The target is the small subunit of assimilatory nitrite reductase [NAD(P)H] from Planctomycetota, possibly a single domain of it.

Target sequence: MAEFVTVAKVGDIPPGQGQAFNVSGRMAAVFHNADGTYQAIDDFCPHMGASLAGGYVEDGVVMCPWHAWGFQLCDGAWIDNPKVKVDCFDVRVEGDQIQVRVNAKEE

Starting nanobody, numbered sequentially along the chain: QVQLVESGGGLVQAGGSLRLSCAASGSTSSIGTMGWYRQAPGKQRDFLAVIYGTGLTMYADSVKGRFTISRDNAKNTAYLQMNSLKVEDTAVYYCAAILALDPDLDYWGQGTQVTVSS

All structures and binding effects here are computational predictions, with no experimental measurements behind them.

Under the mutation of threonine 57 to serine, in the binder's CDR2, predicted affinity stays about the same. Either residue only grazes target Glu58, so the lost methyl group probably contributes little. Binder Tyr52 picks up a contact with target Trp69, but the starting design is kept.

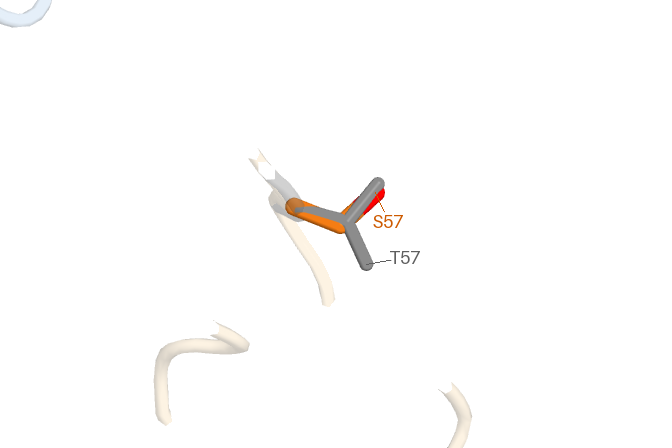
Threonine 57 to serine, with the old side chain gray and the new one orange; target residues, blue in the close-ups, are too distant to appear here. Here and below, any dashes link polar atoms that lie close in one sampled model; the discussion ignores those that don't recur across predictions.

With threonine 33 to alanine in CDR1 and leucine 56 to methionine in CDR2, predicted recognition of the target is far poorer. Ala33 keeps the backbone hydrogen bond to target Asp80 but lacks the hydroxyl for the side-chain bond. Met56 still lies against target Glu58 and Val61 but loses Asp59 and Ile79. Either mutation could be responsible, and a new salt bridge from binder Lys64 to target Glu58 does not compensate. Both are dropped.

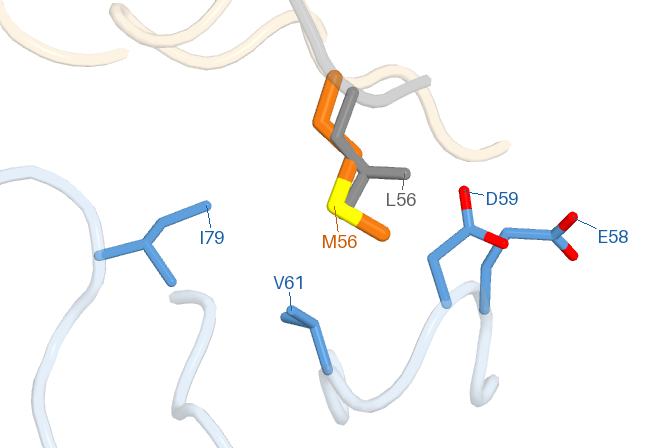
Leucine 56 to methionine, with target Glu58, Asp59, Val61 and Ile79.

Carrying tyrosine 52 to leucine in CDR2 and isoleucine 98 to phenylalanine in CDR3, the nanobody is expected to bind far more loosely. Tyr52 had hydrogen-bonded to the backbone of target Ala68 and nestled against Ala68, Gly70, Ile79 and Asp80, while Ile98 rested on target Trp78. The variant cannot be placed reliably on the target, so its contacts are unknown. Leucine cannot make the tyrosine's side-chain hydrogen bond, but the mutations are not separable here, and neither is kept.

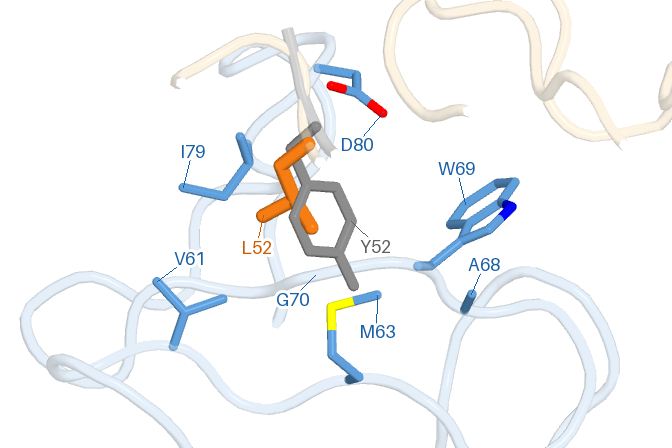
Tyrosine 52 to leucine, with target Val61, Met63, Ala68, Trp69, Gly70, Ile79 and Asp80.

For threonine 54 to lysine, in CDR2, computed affinity is similar to that of the best design so far. Threonine sits against target Ile79, whereas lysine only brushes Ile79 and Asp80. The positive charge forms no salt bridge with that aspartate, perhaps because the flexible side chain stays in solvent. Thr54 remains.

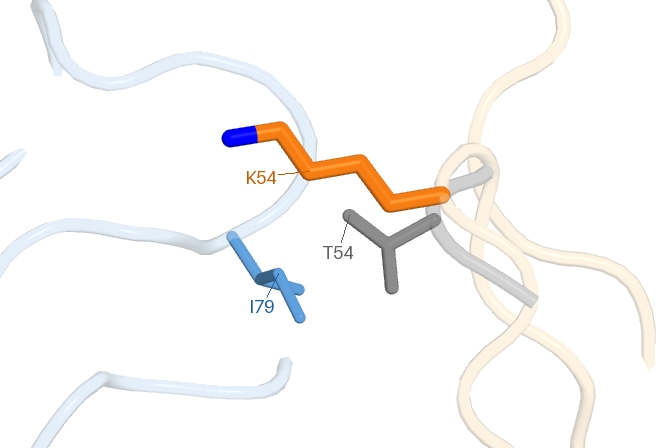
Threonine 54 to lysine, with target Ile79.

In the leucine 99 to aspartate variant, modelled recognition improves over the best design so far. Both side chains at this CDR3 position merely skim target Trp78, so direct contact does not explain the gain. Elsewhere, binder Pro103 gains a backbone hydrogen bond to target His47, while binder Gly53 loses its bond to Asp80 and binder Leu56 leaves Ile79. Aspartate may suit an exposed position better or shift the loop. Asp99 is carried forward.

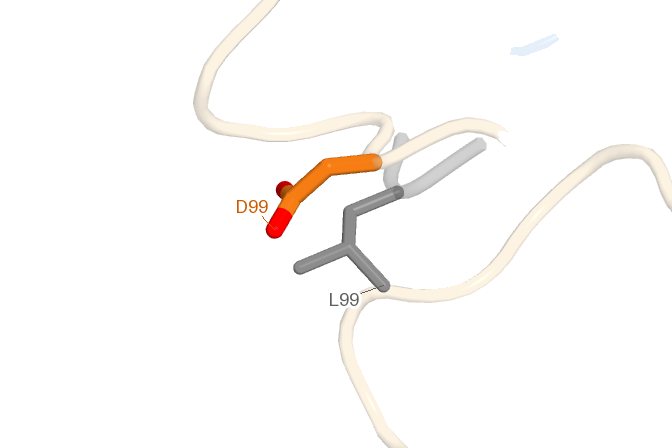
Leucine 99 to aspartate, with no target residue close enough to draw.

Under tyrosine 59 to phenylalanine, in CDR2, predicted affinity hardly moves. Both rings make only glancing contact with target Tyr56, which suggests that the binder's hydroxyl does little for the interface. The mutation is not kept.

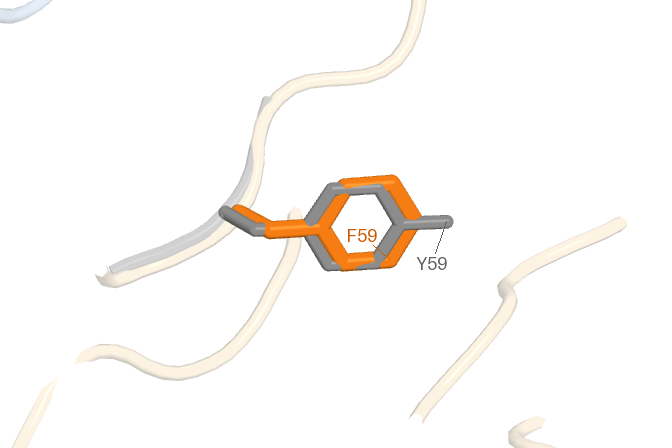
Tyrosine 59 to phenylalanine, with no target residue in drawing range.

In the isoleucine 98 to proline variant, predicted recognition of the target is better. Isoleucine by now touches both target Trp69 and Trp78, and proline does the same, while the bond from binder Pro103 to target His47 disappears. The contacts alone do not account for the improvement. Proline restricts the backbone and offers a compact nonpolar ring, so it may steady CDR3 against the tryptophans. Pro98 joins Asp99 in the best design so far.

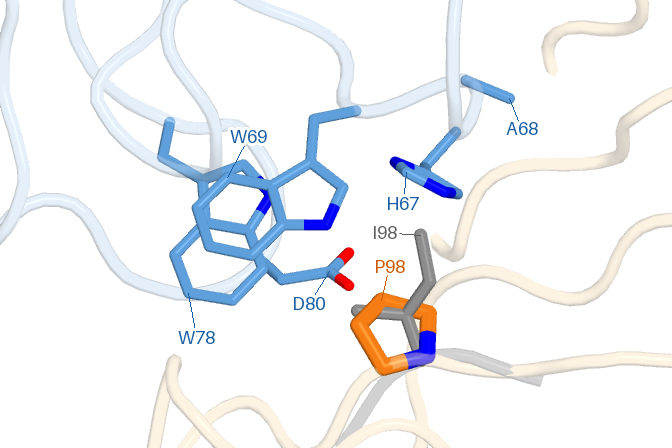
Isoleucine 98 to proline, with target His67, Ala68, Trp69, Trp78 and Asp80.

With alanine 100 to methionine, in CDR3, the nanobody is predicted to bind more loosely. Both residues lie against target Asp80 and form a backbone hydrogen bond to Asn81, so the contacts give no clear reason. The longer nonpolar side chain may be awkward to accommodate beside this polar loop. Ala100 stays.

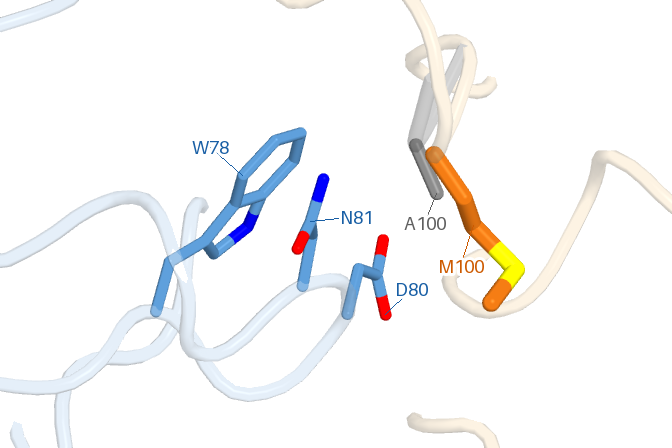
Alanine 100 to methionine, with target Trp78, Asp80 and Asn81.

For threonine 57 to asparagine together with proline 98 to leucine, computed affinity is lower than for the best design so far. Asn57, like threonine, only grazes target Glu58. Leu98 keeps target Trp69 but loses Trp78, and it lacks proline's backbone constraint. That makes position 98 the likelier cause, although neither mutation is tested alone. Both are discarded.

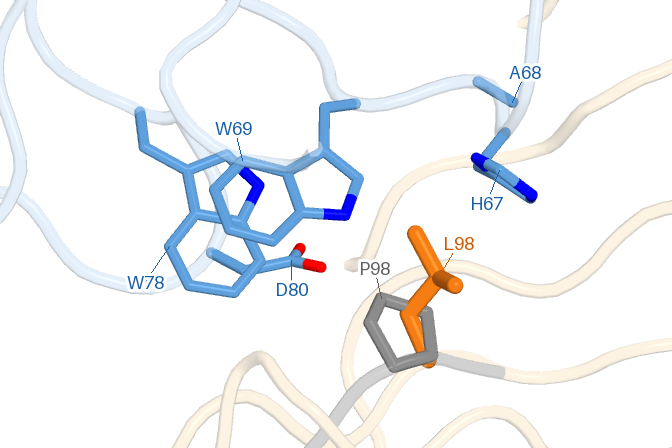
Proline 98 to leucine, with target His67, Ala68, Trp69, Trp78 and Asp80.

In the proline 98 to glycine variant, modelled recognition is far poorer than in the best design so far. Where proline leaned on target Trp69 and Trp78, glycine holds no stable contact. Backbone hydrogen bonds return from binder Gly53 to target Asp80 and from binder Pro103 to target His47, without rescuing the variant. Glycine removes the nonpolar surface and frees the backbone, and both effects probably hurt. Pro98 is retained.

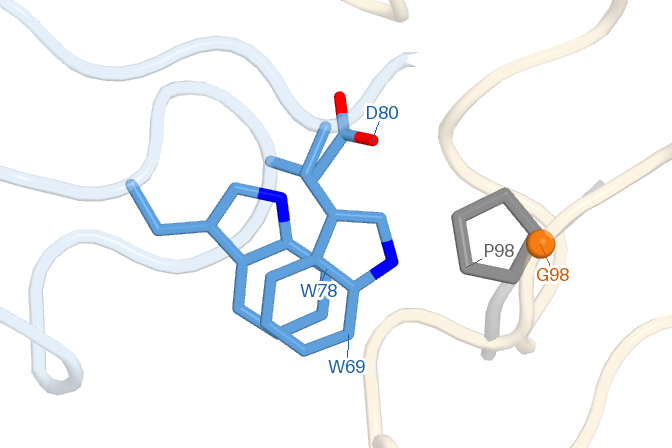
Proline 98 to glycine, with target Trp69, Trp78 and Asp80.

Under tyrosine 59 to glutamine, predicted affinity is essentially unchanged. Glutamine skims target Tyr56 just as tyrosine does, so this peripheral binder position appears not to need an aromatic ring. The best design so far stands.

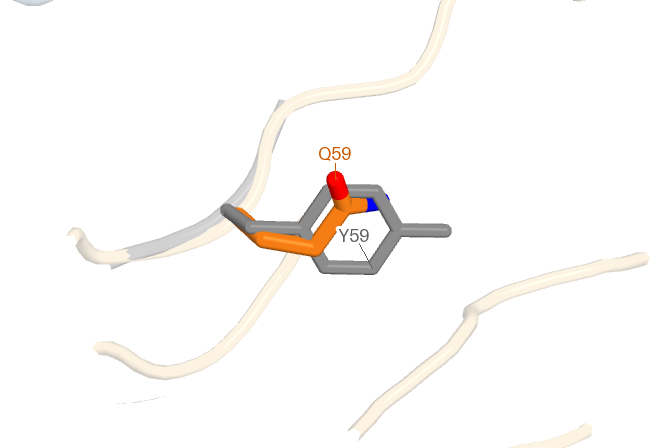
Tyrosine 59 to glutamine, with no target residue near enough to show.

In the tyrosine 52 to valine variant, predicted recognition is much poorer. Valine still reaches target Ile79 but loses Gly70 and the hydrogen bond to the Ala68 backbone. The surroundings rearrange: binder Tyr37 now bonds to that backbone, binder Val50 replaces Phe47 against target Met63, and binder Asp61 loses its backbone bond to target Tyr56. A short aliphatic side chain seems unable to fill the tyrosine's place, and the mutation is dropped.

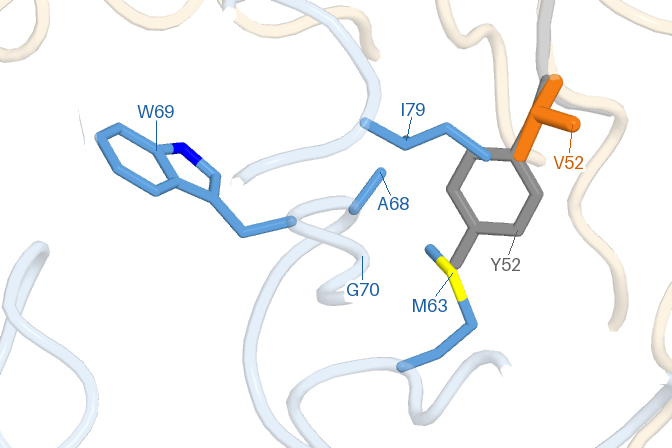
Tyrosine 52 to valine, with target Met63, Ala68, Trp69, Gly70 and Ile79.

With leucine 101 to tyrosine, in CDR3, the nanobody is expected to bind about as tightly as the best design so far. Each side chain has only a passing contact with target Asn81, so the added ring and hydroxyl apparently find no partner. Leu101 stays.

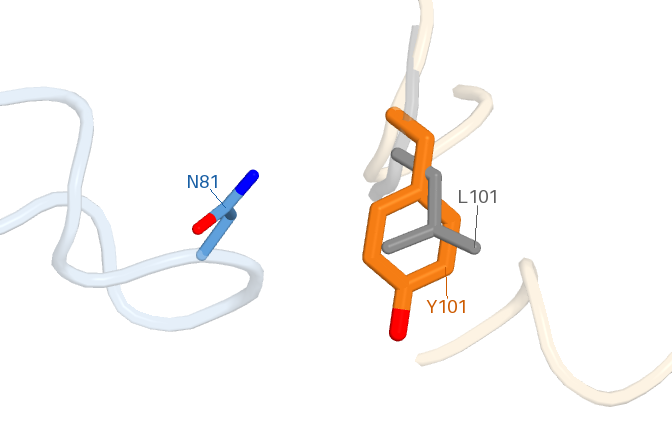
Leucine 101 to tyrosine, with target Asn81.

For methionine 58 to phenylalanine together with tyrosine 59 to histidine, both in CDR2, computed affinity is higher. Phe58 keeps methionine's contacts with target Tyr56, Glu58, Val61 and Met63 and adds Val57, while binder Val50 gains Met63. His59 remains at the fringe of target Tyr56. A broad, rigid ring plausibly covers this largely nonpolar patch better than a flexible chain. Position 59 has tolerated other changes, which also points to Phe58, but no variant isolates it. Both mutations are carried forward.

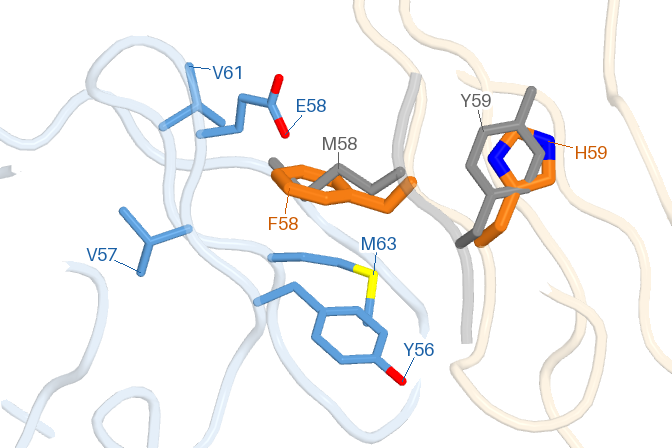
Methionine 58 to phenylalanine and tyrosine 59 to histidine, with target Tyr56, Val57, Glu58, Val61 and Met63.

In the tyrosine 52 to serine variant, modelled recognition falls far below that of the best design so far. Serine has a hydroxyl but loses the bond to the target's Ala68 backbone, leaves Gly70 and scarcely reaches Ile79. Binder Tyr37 switches its hydrogen bond from the backbone of target His67 to that of Ala68, and binder Phe47 loses target Met63 and Ala68. Together with the valine result, this suggests that the site needs the tyrosine's reach and bulk, and that a hydroxyl alone is not enough. Tyr52 is kept.

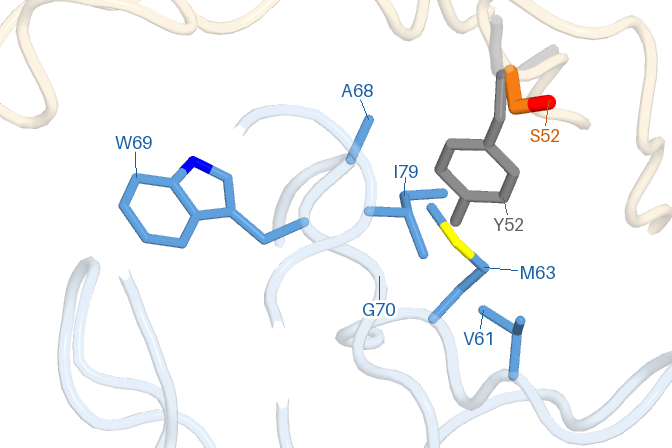
Tyrosine 52 to serine, with target Val61, Met63, Ala68, Trp69, Gly70, Ile79 and Asp80.

Under glycine 32 to alanine, in CDR1, predicted affinity stays roughly level. Both residues only brush target Asp80. Binder Thr33 loses its backbone bond to Asp80 and binder Pro103 slips off target Trp69, at no evident cost. Gly32 is retained.

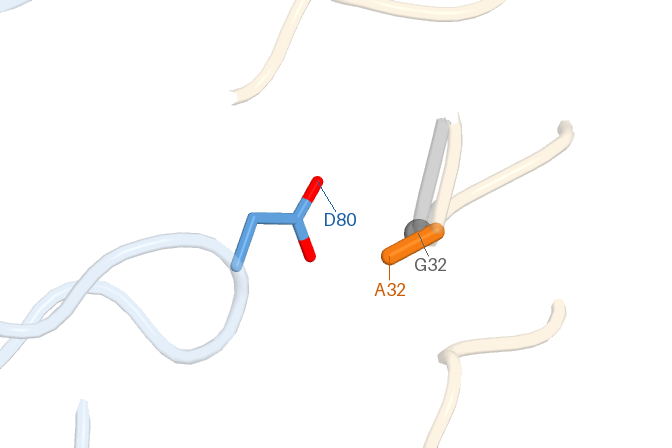
Glycine 32 to alanine, with target Asp80.

The best design overall combines methionine 58 to phenylalanine, tyrosine 59 to histidine, isoleucine 98 to proline and leucine 99 to aspartate. It is predicted to bind far better than the starting nanobody, and its interface is modelled with confidence.

Final sequence: QVQLVESGGGLVQAGGSLRLSCAASGSTSSIGTMGWYRQAPGKQRDFLAVIYGTGLTFHADSVKGRFTISRDNAKNTAYLQMNSLKVEDTAVYYCAAPDALDPDLDYWGQGTQVTVSS

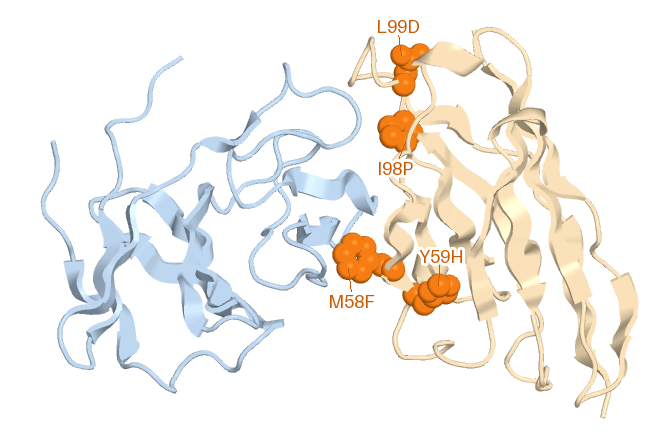
The final complex, with the target pale blue, the binder pale orange and the side chains that differ from the start as orange spheres.

Against this target, the predictions favor a tyrosine at binder position 52, long enough to hydrogen-bond to the target's Ala68 backbone while lying against Gly70 and Ile79. They favor a compact, rigid proline at binder 98, which shares target Trp69 and Trp78 with binder Pro103. The patch around target Tyr56, Val61 and Met63 appears to suit nonpolar cover from binder Phe47, Val50, Leu56 and Phe58, with the caveat that Phe58 is tested only alongside His59.

Around this core, the final model has hydrogen bonds from binder Thr33 to target Asp80, Tyr37 to His67, Asp61 to Tyr56, Ala100 to Asn81 and Asp106 to His47, though their individual worth is not established. The predictions prefer a small alanine at binder 100, and aspartate over leucine at 99. Binder positions 32, 54, 57, 59 and 101 accept the single mutations tried with little predicted effect.

The predictions argue most strongly against shrinking binder Tyr52, placing glycine at 98, or pairing alanine at 33 with methionine at 56. They also disfavor methionine at 100 and, less certainly because these come only in paired mutations, leucine or phenylalanine at 98.